Student: How does an antibody grip a surface where acidic and basic side chains lie close together, with small nonpolar patches between them? The site is a mostly helical face of an MmcQ/YjbR family DNA-binding protein from Mycetocola.

The target is: MSTLDHAQYAHWDAVACALPGADATYPFGPDARVFRVLGKMFGMISEARSPLWLTLKVDPVRGDLLCRDFPAITPGYHMNKRHWITVVLDESVPPDLIEDLIVEAHERAAAGLTRADRIRLAALAGED

The starting antibody Fv is: VH: EVTLKESGPALVKPTQTLTLTCTFSGFPLSTVGVQVGWIRQPPGKALEWLANIRPGISTFYNPSLKNRLTISKDTSKNQVVLTMTNMDPVDTATYYCARVVILTFDVWGQGTMVTVSS VL: DIQMTQSPSSLSASVGDRVTITCLASEDIDDDLAWYQQKPGKAPKLLIYAADNLESGVPSRFSGSGSGTDYTLTISSLQPEDFATYYCQQDYNNPWTFGGGTKVEIK

Predicted complex (target, then binder):
Amino acid sequence: MSTLDHAQYAHWDAVACALPGADATYPFGPDARVFRVLGKMFGMISEARSPLWLTLKVDPVRGDLLCRDFPAITPGYHMNKRHWITVVLDESVPPDLIEDLIVEAHERAAAGLTRADRIRLAALAGED
Amino acid sequence: EVTLKESGPALVKPTQTLTLTCTFSGFPLSTVGVQVGWIRQPPGKALEWLANIRPGISTFYNPSLKNRLTISKDTSKNQVVLTMTNMDPVDTATYYCARVVILTFDVWGQGTMVTVSS
Amino acid sequence: DIQMTQSPSSLSASVGDRVTITCLASEDIDDDLAWYQQKPGKAPKLLIYAADNLESGVPSRFSGSGSGTDYTLTISSLQPEDFATYYCQQDYNNPWTFGGGTKVEIK
């Protein structure tokens, strides 16, 4: 990985893993770090890419507008859900927007949790 | 206990700009996954979503009203502000602010009635 | 925009009746649907989120079901405090849209 890729990886991995109930694993092999909230996938870093790709769950219209507004944002892969975007981590997308997108992805995945898991998630969010 | 309260003018003349303030307590807007949104309801009619704001920089607007709406926040005051330009009598409604948690409006303010007339 | 069509627009029922309200989305919304109750002069109150999950404090006589484009709110045994207007709302896509409402009245 380039110097840029190391810095981007360290930063965005930390942001994603700091979210309540979040964890990260390598279920598809060593090049795809997958983020889940209480078992529901919300994002992934594609580590074999340079610059790195950050793939995130997104609302369809939001995704369409982002893809139109930013050359570095494209429709995502087939990842069990039909509405994903890929962000190329080349510093052209504002960092504050990427942070919002990570939080939004976490939120969308959390919306599919059971009542018990939503209660646990709220408790984890309140620990701060 | 989470509360939200809308404040602003009860009467606005056509073409004027409406400014509404949502003052909330029991949560900071910085809480992960929390948003504040605005919804309106004309008398005897259905609810209409207007706008949401996140802790970060992202704002979301109903496209039918996007050119007329601005949502902003003052986190030090626990306030969210909605402005709506070029008011018209058809904009007469009760305006609600509400907390959004995991994409649902889980706590609502009591609402404020805004009448637009000469 | 995703259009949400509620039916019926109103109904009359007696205490103890089973009441069913339907909500049809103009496209698949992947269970991203909430139900709200609104009494006259009051703000809406969240009942159901994610199509079938009961909000804390909501009586178990309320239930949600459905998938894809077709969703249902059921009140298994109507109580006097349940006479209100009910709204569905999708949070799948911008703009978030509400159904037209179903008014449940005493017979």

Tutor: It has to match charge and shape locally. The structures and effects here come from comparing computed models, not from measurement. Numbering is sequential along each chain. Binder residues are marked heavy or light, and the others are the target's.

Student: Suppose light Asp32Trp is introduced in the first round. What happens to binding?

Tutor: It is predicted to weaken. Light Asp32, in CDR-L1, forms a salt bridge with Arg108. Tryptophan cannot supply that charge, which may explain the loss, although the variant has no reliable modelled placement. The start remains the working design.

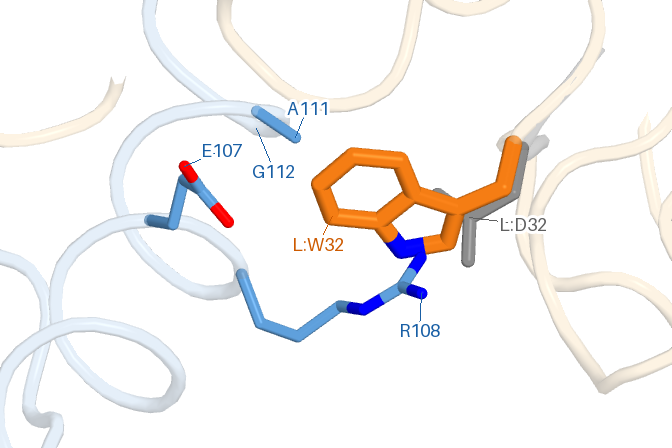
Light Asp32Trp is laid onto the earlier pose near Glu107, Arg108 and Ala111, with the old side chain gray, the new one orange and target residues blue. These views use one predicted model apiece and draw its polar contacts as dashes; the discussion ignores those that don't recur across predictions.

Student: Does heavy Gly56Arg make the binder stickier?

Tutor: Yes, it is predicted to be far stickier. In CDR-H2, glycine only grazes Asp100. Arginine lies against Asp96, Glu99 and Asp100 and forms salt bridges with Asp96 and Glu99, so a long positive side chain seems to suit this acidic patch. Elsewhere, light Asp28 meets Lys81, while heavy Val32 leaves Leu19 and light Tyr92 leaves Pro60. This becomes the working design.

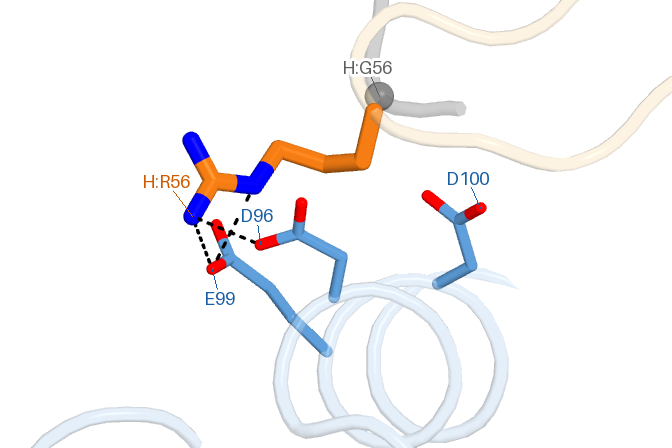
Heavy Gly56Arg is shown with Asp96, Glu99 and Asp100.

Student: Should I expect light Tyr92Trp to leave binding intact, or change it?

Tutor: Expect a change for the worse. In the working design, this CDR-L3 tyrosine hydrogen-bonds to the Lys81 backbone and rests against Arg82. Tryptophan instead touches His83 and makes a backbone hydrogen bond to Arg108, and light Asp28 loses Lys81. The new contacts apparently do not repay the old ones, so tyrosine stays.

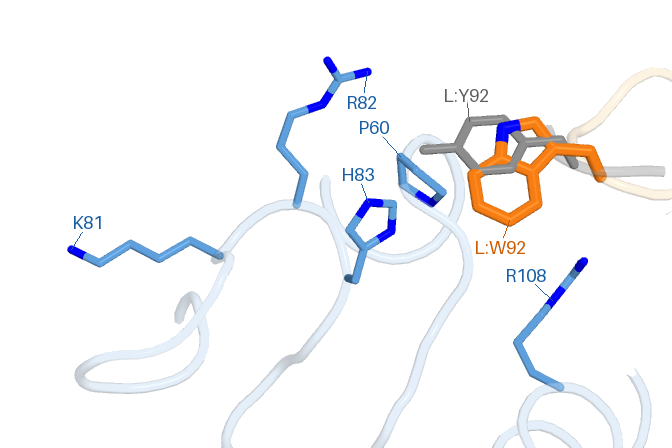
Light Tyr92Trp is shown with Lys81, Arg82, His83 and Arg108.

Student: Does heavy Arg99Trp/light Asp32Leu/light Asn93Phe compromise recognition?

Tutor: Yes, predicted recognition suffers badly. Beforehand, heavy Arg99 in CDR-H3 has no stable target contact, light Asp32 pairs with Arg82 and Arg108, and light Asn93 brushes Asp59, Pro60 and Val61. The variant cannot be placed with confidence. Losing the aspartate's charge could contribute, but no single edit can be blamed, and none is kept.

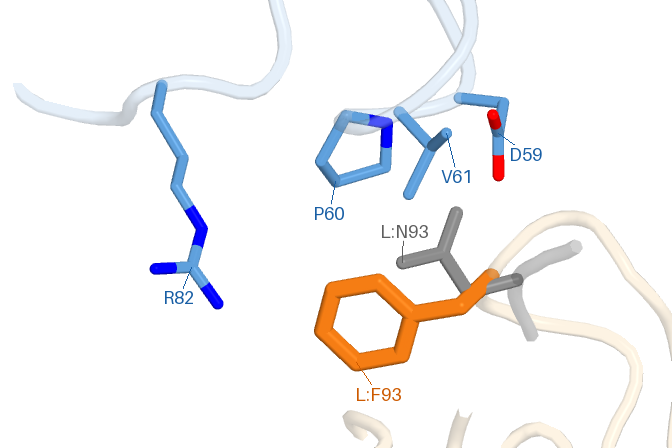
Light Asn93Phe is shown with Asp59, Pro60, Val61 and Arg82.

Student: If I dropped light Asn94Tyr from the panel, would I miss a better binder?

Tutor: Yes, it is predicted to bind better. The CDR-L3 asparagine hardly reaches Val61, whereas tyrosine settles against Asp59. Its broad ring probably covers more of this target loop. The edit joins the working design.

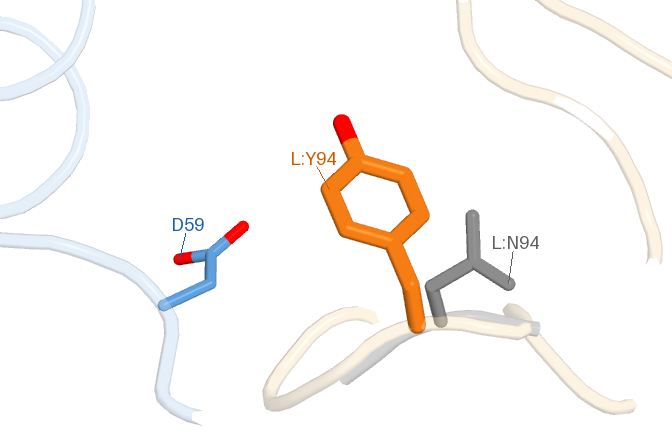
Light Asn94Tyr is shown with Asp59.

Student: Will the target be bound less tightly after heavy Phe60Gln?

Tutor: Yes, far less tightly in the prediction. This CDR-H2 phenylalanine lies against Arg62, and an aromatic face is a good partner for arginine's flat, charged end. Flexible, polar glutamine presumably cannot replace it, though its own contacts are uncertain. Phenylalanine stays.

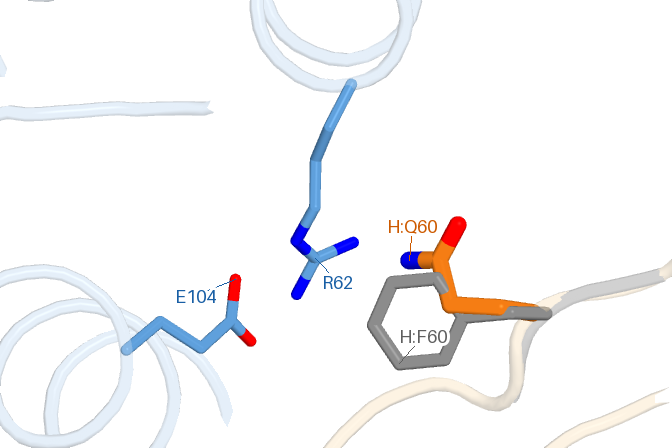
Heavy Phe60Gln is laid onto the earlier pose beside Arg62 and Glu104.

Student: Suppose the next round introduces heavy Ser58Asn. What happens?

Tutor: Modelled binding weakens sharply. This CDR-H2 serine hydrogen-bonds to Arg62 and Asp100, and also holds Asp100 through a backbone hydrogen bond and close packing. Asparagine is polar too, but may be too long for that network. No dependable pose emerges, and serine is retained.

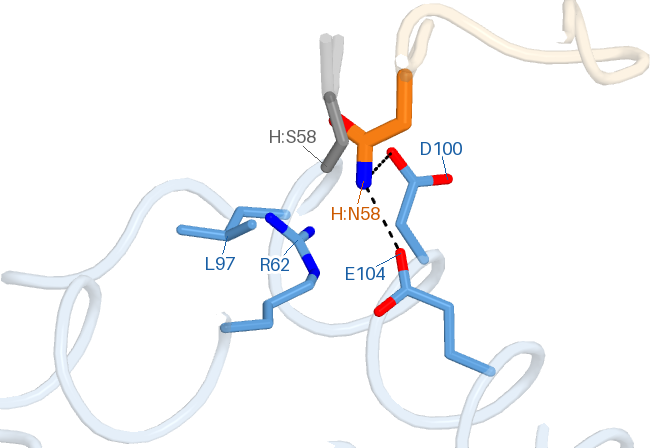
Heavy Ser58Asn is shown with Arg62, Leu97, Asp100 and Glu104.

Student: Does heavy Leu103Lys make the binder stickier?

Tutor: No, it is computed to be much less sticky. Leucine in CDR-H3 rests against Arg108. Lysine would bring a positive charge beside that arginine, so repulsion is plausible, but the variant's position is too uncertain to confirm it. The working design keeps leucine.

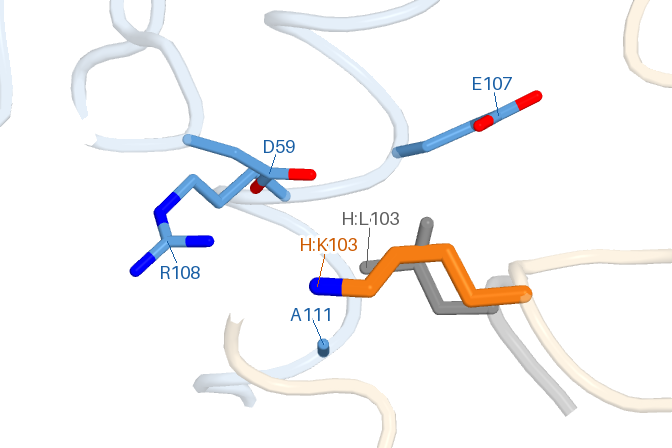
Heavy Leu103Lys is shown with Asp59, Glu107, Arg108 and Ala111.

Student: Should I expect light Asn93Ser to change binding or leave it intact?

Tutor: Expect a change for the better. In the working design, this CDR-L3 asparagine sits against Pro60 and Val61 and hydrogen-bonds to the Val61 backbone. Serine only skims that region. Light Tyr92 and light Tyr94 gain backbone hydrogen bonds to Arg108 and Asp59 respectively, while light Asp32 and light Asp91 lose their salt bridges to Arg108. A smaller residue may let the loop settle differently, but these mixed changes do not clearly explain the gain. Serine is carried forward.

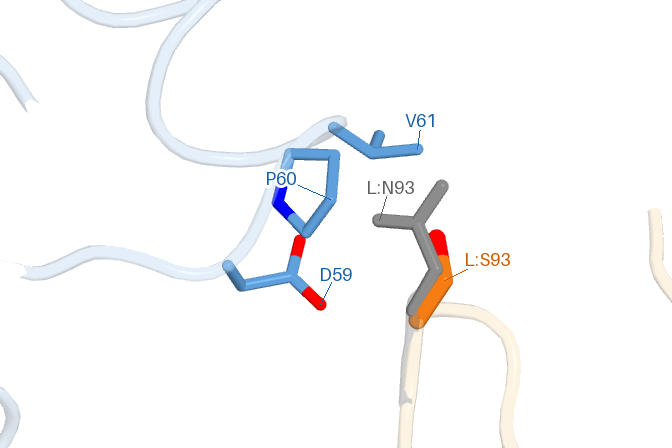
Light Asn93Ser is shown with Asp59, Pro60 and Val61.

Student: Does heavy Ile102Leu compromise recognition?

Tutor: No, predicted recognition is about the same. The CDR-H3 isoleucine contacts Ala110, Ala111 and Arg118, and leucine keeps only Arg118. Their similar size and nonpolar character may make the exchange tolerable. The working design is unchanged.

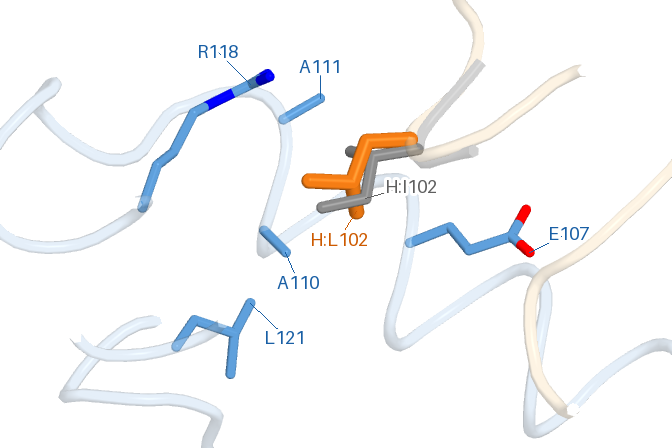
Heavy Ile102Leu is shown with Ala110, Ala111 and Arg118.

Student: If I dropped light Ala50Glu/Ser93Leu/Tyr94Lys, would I miss a better binder?

Tutor: No, predicted binding declines steeply, and the model finds no convincing arrangement. Before the edits, light Ala50 in CDR-L2 just reaches Ala111 and Arg118, light Ser93 skims Asp59 through Val61, and light Tyr94 holds Asp59 by packing and a backbone hydrogen bond. Replacing the favorable serine and tyrosine may be the cost, but the effects cannot be separated. All are set aside.

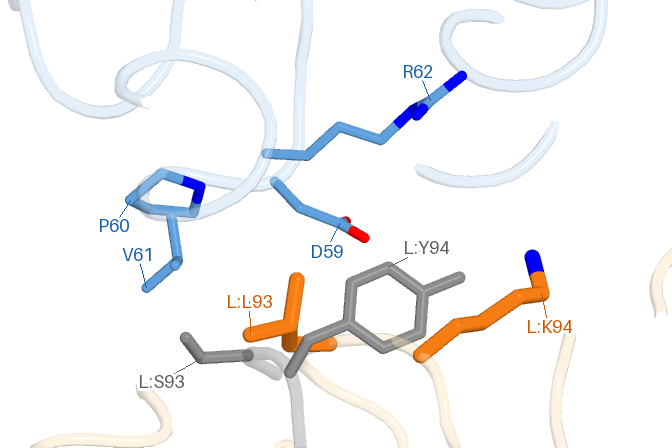
Light Ser93Leu/Tyr94Lys is shown with Asp59, Pro60, Val61 and Arg62.

Student: Will the target be bound less tightly after light Asp91Tyr?

Tutor: No, about equally tightly in the model. Either residue at this CDR-L3 position makes a backbone hydrogen bond to Arg108, which may be why the side chain matters little. Light Asp32 regains its salt bridge to Arg108 without an evident net benefit. The aspartate stays.

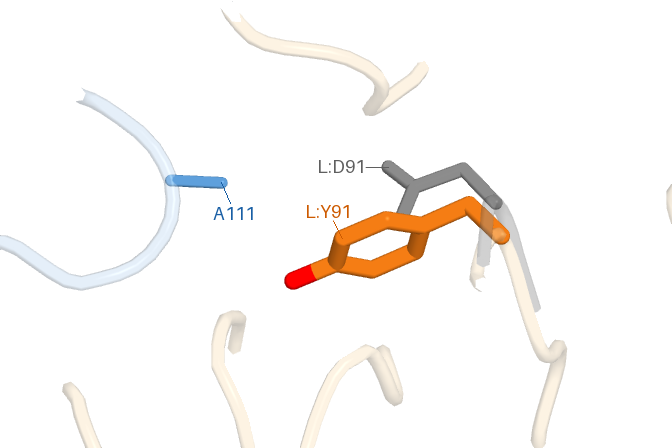
Light Asp91Tyr is shown with Ala111.

Student: Suppose light Ala50Trp is introduced. What happens to binding?

Tutor: It is expected to weaken. Where alanine makes only glancing contact, tryptophan presses against Ala110, Ala111 and Arg118 and adds a backbone hydrogen bond to Arg118. Heavy Leu103 also gains contact with Glu107. These additions do not explain the decline, and they show that more contact need not mean a better fit. Alanine stays.

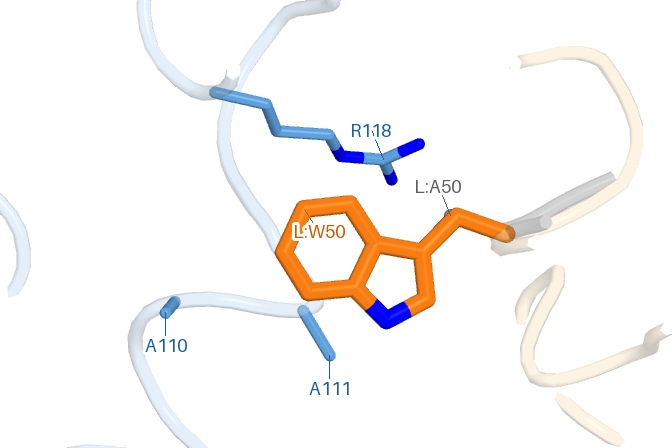
Light Ala50Trp is shown with Ala110, Ala111 and Arg118.

Student: Does heavy Arg56Gly/Val101Tyr/Ile102Leu make the binder stickier?

Tutor: Yes, it is predicted to be stickier. Glycine gives up arginine's packing on the acidic patch and its salt bridge to Glu99. In CDR-H3, heavy Tyr101 lightly touches Arg118, Leu121 and Ala122, where valine has no lasting contact. Heavy Leu102 keeps Ala110, Ala111 and Arg118 and adds Glu107.

Elsewhere, heavy Gln35 gains a hydrogen bond to Glu107, heavy Val32 trades Val103 for Leu19 and Pro20, and heavy Arg54 and heavy Ser58 stop packing against Asp100. The heavy chain may be reseating itself. Leucine alone changes little and arginine helps in an earlier background, so the credit belongs to the combination, which is carried forward.

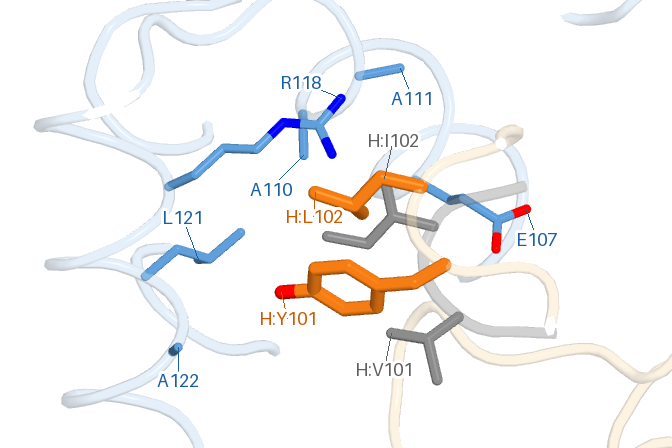
Heavy Val101Tyr/Ile102Leu is shown with Glu107, Ala110, Ala111, Arg118, Leu121 and Ala122.

Student: Which design ranks best overall?

Tutor: That one, with a confidently modelled interface and far better predicted binding than the start. It differs by heavy Val101Tyr/Ile102Leu and light Asn93Ser/Asn94Tyr, with heavy position 56 back at glycine.

Its sequence is: VH: EVTLKESGPALVKPTQTLTLTCTFSGFPLSTVGVQVGWIRQPPGKALEWLANIRPGISTFYNPSLKNRLTISKDTSKNQVVLTMTNMDPVDTATYYCARVYLLTFDVWGQGTMVTVSS VL: DIQMTQSPSSLSASVGDRVTITCLASEDIDDDLAWYQQKPGKAPKLLIYAADNLESGVPSRFSGSGSGTDYTLTISSLQPEDFATYYCQQDYSYPWTFGGGTKVEIK

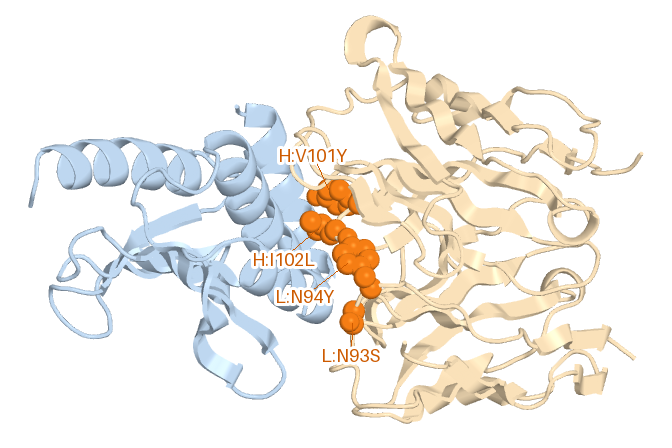
The whole final complex is shown with the target pale blue, the binder pale orange and side chains that differ from the start as orange spheres.

Student: So what does this target want from a binder?

Tutor: The predictions favor locally matched charge. Heavy Arg54 faces Glu104 and Glu107, while light Asp28, Asp30 and Asp32 face the target's Lys81, Arg82 and Arg108. Of these, only light Asp32 is probed by edits. Around Arg62 and Asp100, they favor a small hydrogen-bonding serine at heavy 58 and an aromatic ring at heavy 60. Along the helix bearing Glu107 and Ala111, they favor aliphatic side chains at heavy 102 and 103. In CDR-L3, they favor a small serine at light 93 between tyrosines at light 92 and 94.

Arginine at heavy 56 helps as a single edit, yet the best design does without it when heavy Tyr101 and heavy Leu102 are present. The predictions argue against tryptophan at light 32, 50 or 92, asparagine at heavy 58, glutamine at heavy 60, and lysine at heavy 103 beside the target's Arg108.